The target is an Mth938-like domain-containing protein from Methylophaga, possibly a single domain of it: MKLSEEAVFEFNQIHSYDEQSVTVRQKNTQILKSYDLGFVLTPNQIIENIDVTNIQNLSADTLSALKALAPEVIIFATEAGLSFPLINMAKYFNEQGIGTEFMTLSSACHTYNLLLAEERSVVLLISP

The starting binder is a nanobody of 121 residues: QVQLQESGGGLVQAGGSLRLSCTYSGQTSLITRVGWFRQAPGKERETVATIDIDDGSTQYADAVKGRFTISRDNAKDTVYLEMNSLKPEDTAVYYCASRTPARRLREPSNWGQGTQVTVSS

Predicted structure:
Amino acid sequence: MKLSEEAVFEFNQIHSYDEQSVTVRQKNTQILKSYDLGFVLTPNQIIENIDVTNIQNLSADTLSALKALAPEVIIFATEAGLSFPLINMAKYFNEQGIGTEFMTLSSACHTYNLLLAEERSVVLLISP
Amino acid sequence: QVQLQESGGGLVQAGGSLRLSCTYSGQTSLITRVGWFRQAPGKERETVATIDIDDGSTQYADAVKGRFTISRDNAKDTVYLEMNSLKPEDTAVYYCASRTPARRLREPSNWGQGTQVTVSS
């Protein structure tokens, strides 16, 4: 899994995960740090002060913050099945030109790293 | 939504020094990385140096390592390029550019208008 030789370290990468945490290889420093579930990861930021506990009812402030990141795609790591609230949230982002994907934590972590390797902008929202 | 303005270019003799400045304004909280790029006549634009706005981590092109230093002053929303031991090969228009969160990770989203640096023998 490789971005480019010179910039392999420039972005936050997922190193590993388990049922309770995700270990991030931090941009630039390459320091490994584990984060309890319930945060947002981007190639440039790790956002812990954000309430993502119930993705079927994210606050307006949370939705606005995600929109401001302007990614190509937001991946929601969740065990929740499709529901009208999730479909409506997806529509909200899709109308802004932002793709949305819902998948398990394991699939989300792998997809994040794949998109990162393609140098595509991705936001990963990890619900606890 | 981010504006960048370069200054500090000019004419200098080989071996001399110049300091370029790039001041940015607008939605500056979105900026993740700022860089200096240059384009000589008849050549493609190339990266000179970049700096991560959050942690100050830098990258340099091989041709300028040891001679150029990129730095930041977050209080002034300004990035500098200190150019020492200048060579005629450094003659180019120098551009400042910023990255914000965008669809492609490495592509700068905003560019300055450029400042000419001319190094004479």
């Amino acid at each position: 899994m490789k971005l480019s030789e010179e910039a392999v370290f420039e972005f936050n990468q997922i190193h590993s995960y388990d049922e309770q945490s995700v270990t991030v290889r931090q941009k630039n420093t390459q320091i490994l740090k584990s984060y309890d579930l319930g945060f947002v990861l981007t190639p440039n930021q790790i956002i812990e002060n954000i309430d993502v506990t119930n993705i079927q009812n994210l606050s307006a402030d949370t939705l606005s913050a995600l929109k401001a990141l302007a990614p190509e795609v937001i991946i929601f790591a969740t065990e929740a099945g499709l529901s009208f609230p999730l479909i409506n949230m997806a529509k909200y982002f899709n109308e802004q030109g932002i793709g949305t994907e819902f998948m398990t934590l394991s699939s989300a972590c792998h997809t994040y790293n794949l998109l990162l390797a393609e140098e595509r902008s991705v936001v990963l929202l990890i619900s606890p | 939504q981010v504006q960048l303005q370069e200054s500090g270019g000019g004419l200098v003799q080989a071996g001399g020094s110049l300091r370029l400045s790039c001041t940015y304004s607008g939605q500056t909280s979105l900026i993740t990385r700022v860089g200096w790029f240059r384009q000589a006549p008849g050549k493609e634009r190339e990266t000179v140096a970049t700096i991560d706005i959050d942690d100050g981590s830098t990258q340099y092109a091989d041709a300028v390592k040891g001679r150029f230093t990129i730095s930041r002053d977050n209080a002034k929303d300004t990035v500098y390029l200190e150019m020492n031991s200048l060579k005629p090969e450094d003659t180019a228009v120098y551009y400042c550019a910023s990255r914000t969160p965008a669809r492609r990770l490495r592509e700068p989203s905003n560019w300055g208008q450029g400042t000419q640096v001319t190094v004479s023998s």

The site is built largely from loops. The target offers acidic side chains at E10 and E119, a polar pair at K27 and N28, and nonpolar surface at F11, P43, L69, P71 and V123, along with a loop running from E119 to S121. Numbering is sequential along each chain and follows no antibody scheme.

Every structure and outcome here reflects how a prediction model sees the interface, and none comes from the lab. Each design is made from the best one so far, called the reference, and compared with it. All changes are in the binder. The first reference is the starting nanobody, which the model cannot place on the target with confidence.

## Design 1: all three CDRs

L30F in CDR1, S57K in CDR2 and R103F in CDR3 together probably impair binding, according to the prediction. They add two aromatic rings and move a positive charge from CDR3 to CDR2. Neither this design nor the reference has a reliable pose, so contacts cannot explain the result.

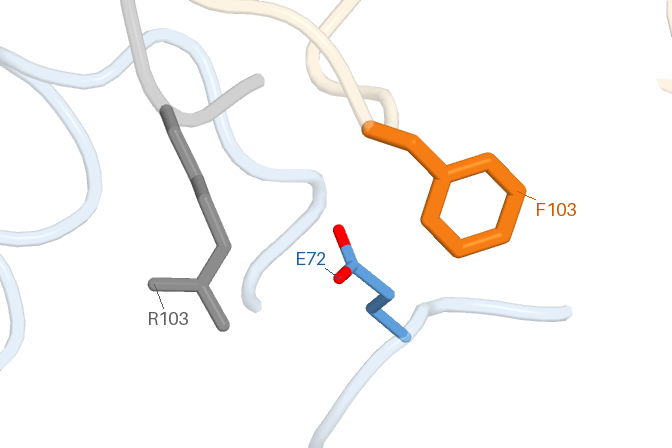
R103F near target E72, with the old binder laid onto the new pose, the old side chain in gray, the new one in orange and the target in blue. Here and below, any dashes link polar atoms that lie close in one sampled model; the discussion ignores those that don't recur across predictions.

## Design 2: position 101

Our model estimates that P101F diminishes binding. The change replaces a proline, which restricts the CDR3 backbone, with a large aromatic residue. The binder's position remains uncertain, and we learn only that this ring is no help on its own in the starting sequence.

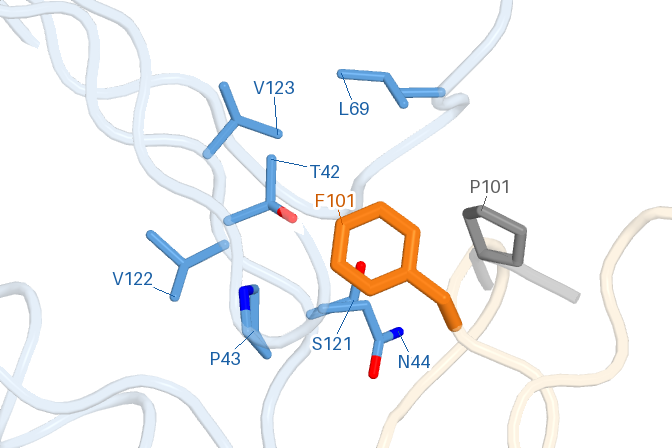
P101F among target T42, P43, N44, L69, S121, V122 and V123.

## Design 3: shifting the charge

Introduced into the binder, R33K, D52S and L105R give a predicted affinity that is compromised. CDR1 keeps its positive charge, CDR2 loses an acid, and CDR3 trades a hydrophobic side chain for a basic one. The binder becomes more positive but still has no dependable interface to inspect.

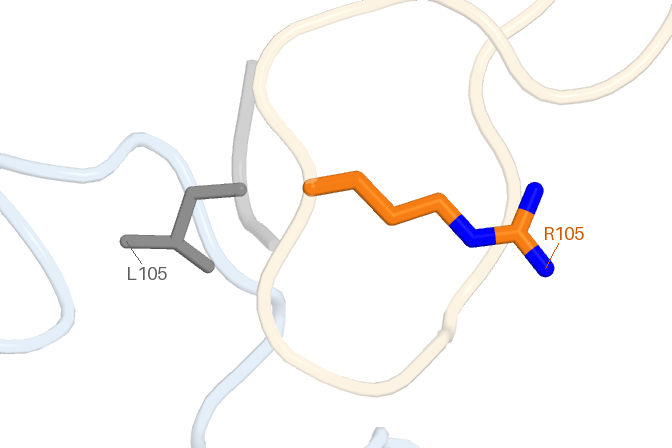
L105R, with the old binder laid onto the new pose and no target residue close enough to draw.

## Design 4: positions 104 to 106

R104T, L105F and R106Y probably weaken binding, as modelled. This stretch of CDR3 loses two positive charges and gains two rings. With the pose unsettled before and after, no particular contact or change accounts for the decline.

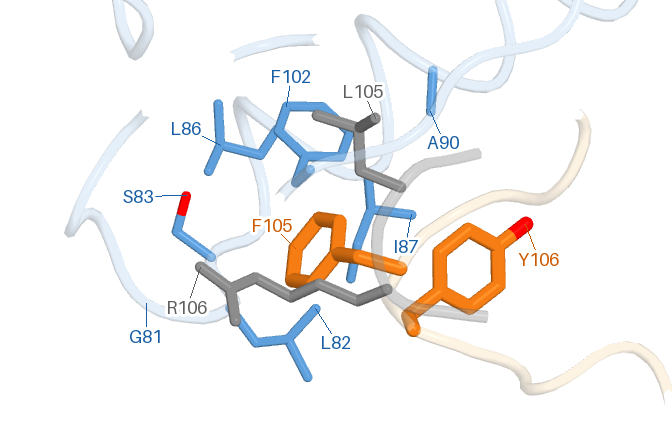
R106Y and L105F near target L82, S83, L86, I87 and F102, with the old binder laid onto the new pose.

## Design 5: position 106

The model estimates that R106S reduces binding. Because this CDR3 change comes alone, it shows a preference for the long, charged arginine over a small serine, although there is no trustworthy pose to say why.

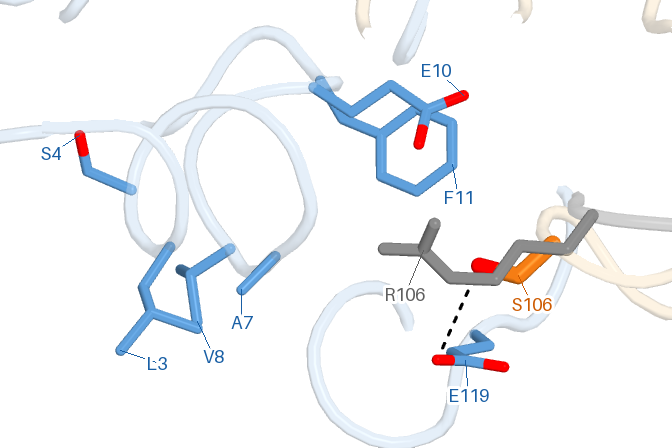
R106S beside target L3, S4, A7, V8, E10, F11 and E119.

## Design 6: shorter side chains in CDR3

With R103N and L105V, the binder's computed affinity is lower. Asparagine removes a charge, while valine stays hydrophobic but has less reach than leucine. Again the placement is too uncertain to interpret, and the starting nanobody remains the reference.

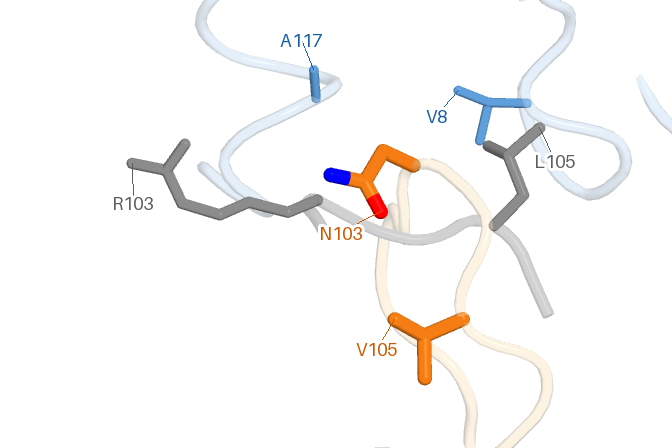
L105V and R103N with target V8 and A117, the old binder laid onto the new pose.

## Design 7: position 102

A102G is predicted to improve binding. The model now places the binder confidently, and the backbone of G102 in CDR3 forms a hydrogen bond to target S121. Glycine lacks alanine's methyl group and can adopt backbone angles that other residues find costly. Either property could let the loop settle against the target. This design becomes the reference.

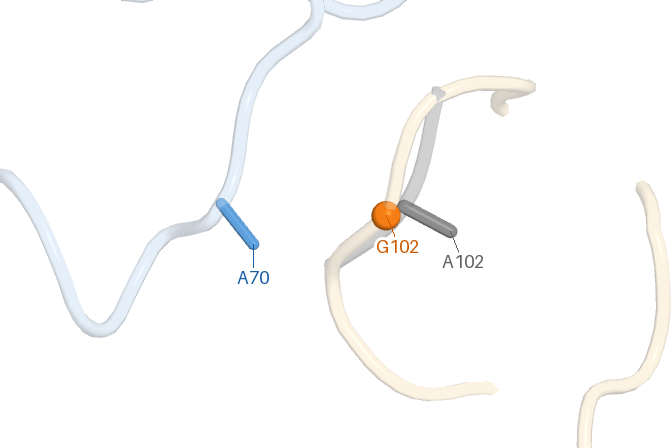
A102G beside target A70.

## Design 8: position 54

Our model estimates that D54L greatly diminishes binding. In the reference, D54 in CDR2 forms a salt bridge with target K27. Leucine has a similar branched shape but cannot pair with a lysine's charge, and the binder no longer has a well-defined pose. The missing bridge may contribute, but so may the placing of hydrophobic bulk beside a polar patch.

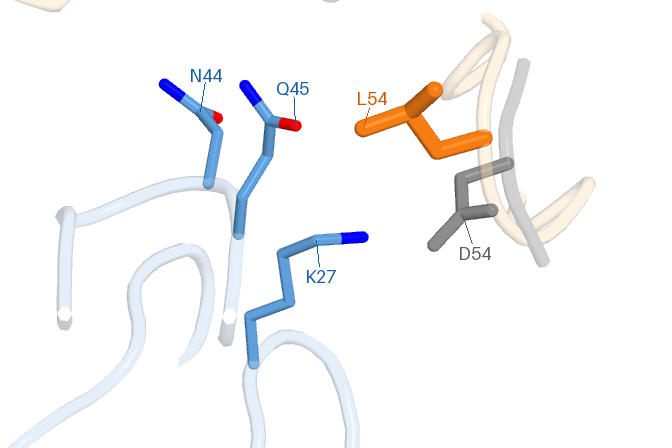
D54L near target K27, N44 and Q45.

## Design 9: positions 54 and 105

Introduced together, D54N and L105M give a predicted affinity that is severely compromised. Asparagine removes the charge that D54 presents to target K27. In the reference, L105 of CDR3 nestles against target F11, P43, L116, E119, R120 and S121, and its backbone hydrogen-bonds to that of E119. A flexible, unbranched methionine may fit there less well. The confident pose disappears, and either change could be responsible. Neither is kept.

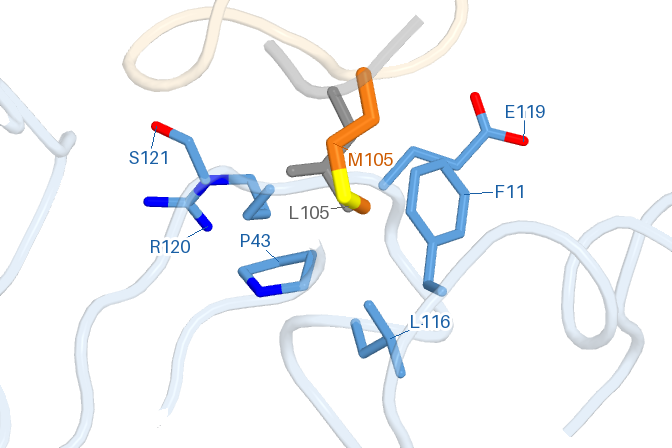
L105M among target F11, P43, L116, E119, R120 and S121.

## Design 10: a serine and two prolines

S57V, P101F and P108Y are expected to improve binding by a wide margin. Where P101 rests only on target L69, F101 reaches across T42, P43, L69, P71, S121 and V123. V57 lies against target N28 as the serine does, and position 108 in CDR3 has no steady contact before or after.

Elsewhere, binder R33 and Q59 gain hydrogen bonds to target N28 and E10 respectively, and D54 packs against K27, while binder G102 and R103 lose their backbone bonds to S121. Covering mostly nonpolar surface with the F101 ring is a plausible source of the gain, but the three changes are not separated. P101F alone is unfavorable in design 2, so any benefit seems to depend on context, perhaps on G102. All three changes enter the reference.

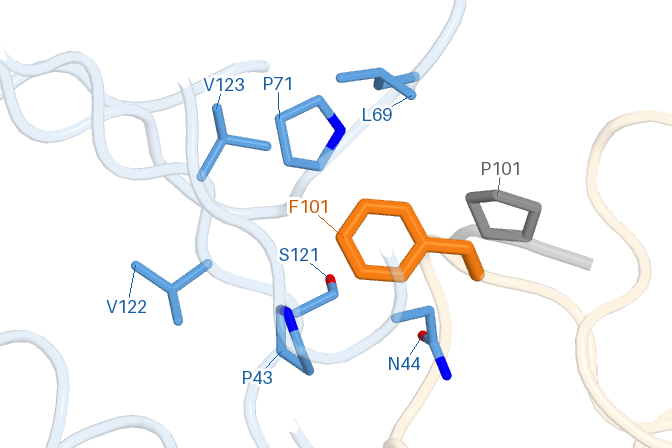
P101F against target P43, N44, L69, P71, S121, V122 and V123.

## Design 11: positions 54 and 103

The model estimates that D54G and R103H boost binding. R103 only grazes target E119 and S121, whereas H103 makes a backbone hydrogen bond to S121. Binder G102 recovers its own bond to S121, L30 meets target A70, and R106 bonds to the backbone of target A7. In exchange, R33 loses its bond to target N28, and F101 leaves T42 and L69.

G54 has no steady contact, so the salt bridge from this position to target K27 is dispensable here. Loss of charge is therefore an incomplete explanation for designs 8 and 9. Glycine may suit the CDR2 turn better than leucine or asparagine, or gains in CDR3 may cover its cost. Both changes are carried forward.

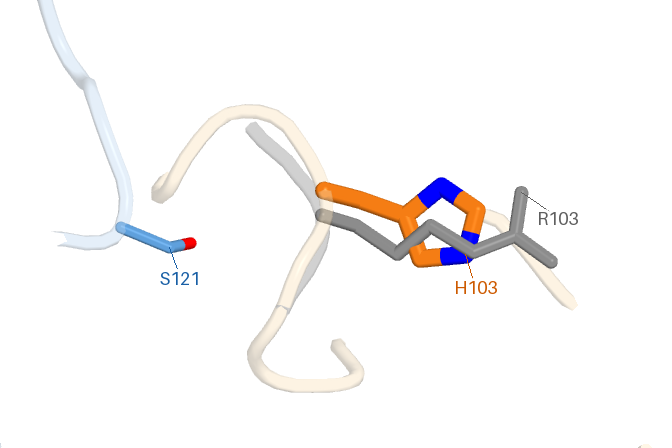
R103H beside target S121.

## Design 12: polar side chains at 30 and 57

Introduced into the binder, L30N and V57T give an improved predicted affinity. L30 lies against target L69 and A70. N30 keeps the L69 contact and adds a hydrogen bond to the backbone of A68. Threonine, about the size of valine, preserves the packing against target N28 and also hydrogen-bonds to it.

Both changes thus supply a polar partner while retaining some packing, which may outweigh the loss of a backbone bond from binder R106 to target E119. This design is the new reference.

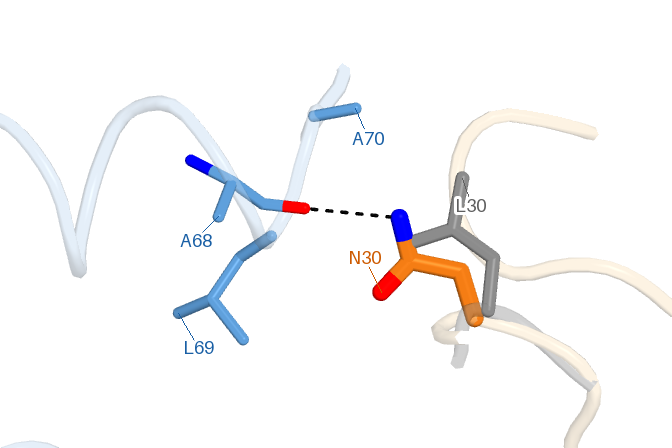
L30N next to target A68, L69 and A70.

## Design 13: positions 55 and 106

D55R and R106M probably impair binding severely, in the model's view. In the reference, D55 of CDR2 hydrogen-bonds to target N28. R106 forms salt bridges with target E10 and E119, bonds to the backbone of A7, and lies against F11 and E119. Methionine could mimic the arginine's nonpolar stem but not its charged tip, and an arginine at 55 may be unwelcome near target K27. Either could explain why the binder can no longer be placed reliably.

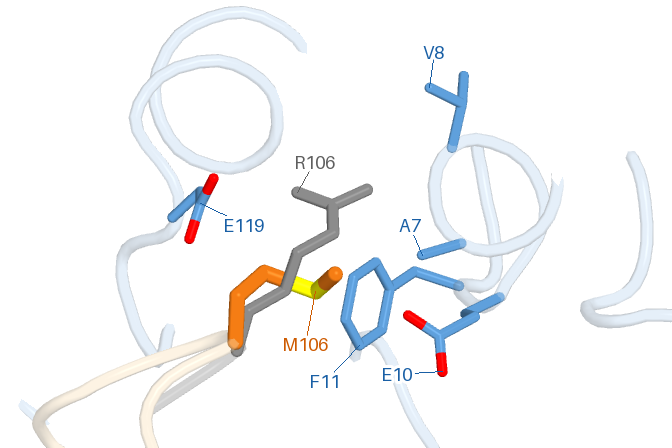
R106M near target A7, V8, E10, F11 and E119, with the variant laid onto the reference pose.

## Design 14: positions 30, 33 and 106

Our model estimates that N30S, R33Y and R106N sharply diminish binding. Both R33 and R106 form salt bridges with target E10 in the reference, and their replacements are neutral. Serine may also be too short to reproduce the bond from N30 to target A68. No convincing pose remains. This is consistent with a need for positive charge facing the target's glutamates, though it does not isolate that effect.

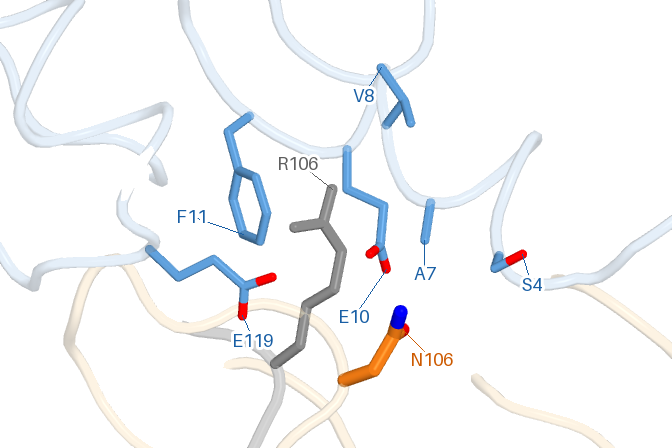
R106N near target S4, A7, V8, E10, F11 and E119, with the variant laid onto the reference pose.

## Design 15: positions 57 and 101

With T57V and F101L, the computed affinity is much lower. The binder still has a defined pose. V57 touches target N28 but loses the hydrogen bond. L101 keeps target P43, picks up T42 and L69, and makes a backbone bond to S121, but gives up the ring's packing against P71, S121 and V123.

Hydrogen bonds from binder N30, D52 and G102 to the target also disappear, while binder S29 takes over the bond to A68. Since V57 is tolerated in earlier references, the smaller side chain at 101 is a reasonable suspect, but both changes may contribute.

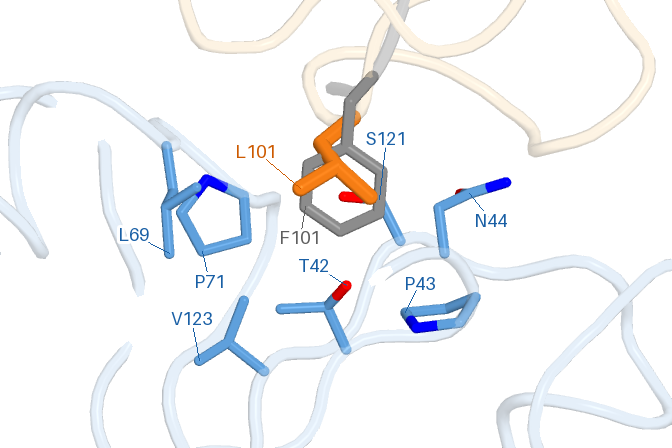
F101L among target T42, P43, N44, L69, P71, S121 and V123.

## Design 16: positions 102 and 103

G102N and H103Y are predicted to impair binding greatly. In the reference, both positions hydrogen-bond to target S121 through their backbones, and after the changes the model finds no reliable placement. Side chains can matter even where the backbone makes the contact, because they influence its shape and how closely it approaches. A need for glycine at 102 would agree with design 7, although the tyrosine may also interfere.

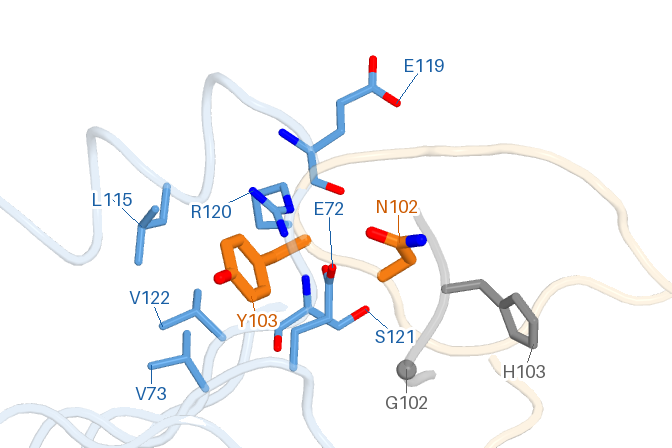
H103Y and G102N near target E72, V73, L115, E119, R120 and S121, with the variant laid onto the reference pose.

## Design 17: positions 30, 57 and 101

Introduced into the binder, N30L, T57G and F101K give a predicted affinity that is heavily compromised. L30 and G57 merely brush target A68 and N28, where N30 and T57 make hydrogen bonds. K101 contacts only target L69, abandoning the surface at P43, P71, S121 and V123, where a buried charge would probably be costly. The backbone of binder G102 switches its bond from target S121 to A70. Contacts thin out at every changed position, so the loss cannot be assigned to one.

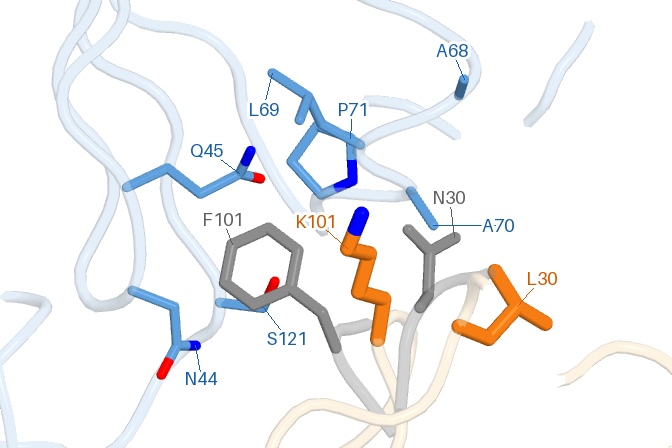
F101K and N30L with target N44, Q45, A68, L69, A70, P71 and S121.

## Design 18: positions 52, 59 and 106

D52V, Q59K and R106L probably weaken binding a great deal, as modelled. In the reference, D52 of CDR2 forms a salt bridge with target K27 and a hydrogen bond to N28, neither of which a valine side chain can make. Leucine likewise cannot replace the salt bridges from R106 to target E10 and E119. Q59, also in CDR2, only skims target L3, E6, A7 and E10. The pose becomes uncertain, plausibly through the loss of those charge pairs, and the changes are discarded.

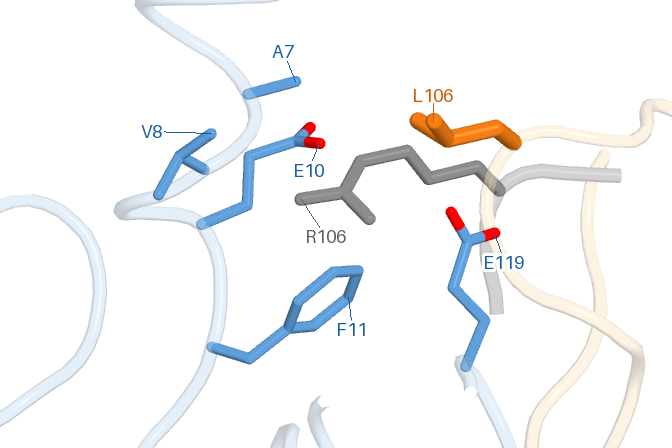
R106L near target A7, V8, E10, F11 and E119, with the variant laid onto the reference pose.

## What the target wants

The best binder overall is design 12, which is predicted to bind far better than the start. It carries L30N, D54G, S57T, P101F, A102G, R103H and P108Y.

Its sequence is: QVQLQESGGGLVQAGGSLRLSCTYSGQTSNITRVGWFRQAPGKERETVATIDIGDGTTQYADAVKGRFTISRDNAKDTVYLEMNSLKPEDTAVYYCASRTFGHRLREYSNWGQGTQVTVSS

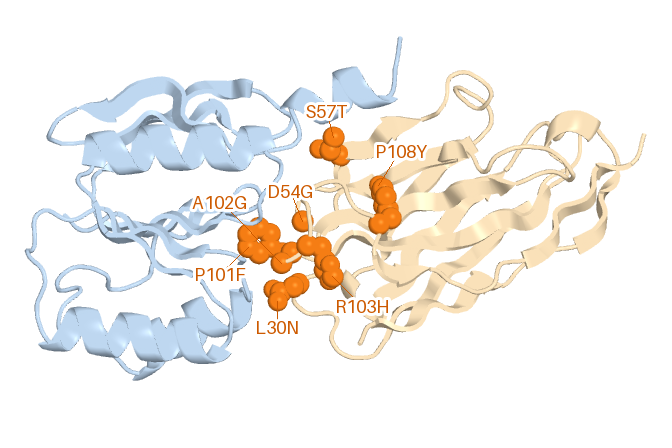
The whole final complex, with the target in pale blue, the binder in pale orange and the side chains that differ from the start as orange spheres.

The predictions favor an interface led by CDR3. They prefer glycine at 102, the only change shown to help on its own, with the backbones of G102 and H103 bonding to target S121. In that setting they favor phenylalanine at 101, covering target P43, P71 and V123. Binder L105 supplies hydrophobic packing against target F11, P43 and the E119 to S121 loop. R104 bonds to the backbone of target E118, despite lying close to the like charge of R120.

Around this core, the favored side chains are charged or polar. Binder R33, R99 and R106 pair with target E10, and R106 also pairs with E119. Binder D52 pairs with target K27 and joins D55 and T57 in hydrogen-bonding to N28, while N30 reaches the backbone of target A68. Binder T32 and framework T47 add packing against target N44 and L3 respectively. G54 and Y108 make no steady contact, and their individual value is unknown.

The predictions argue against removing the arginine at 106 or putting leucine at 54. They also disfavor designs that replace L105 or D52, enlarge positions 102 and 103, or exchange the ring at 101 for leucine or lysine, although each of those lessons rests on several changes made at once.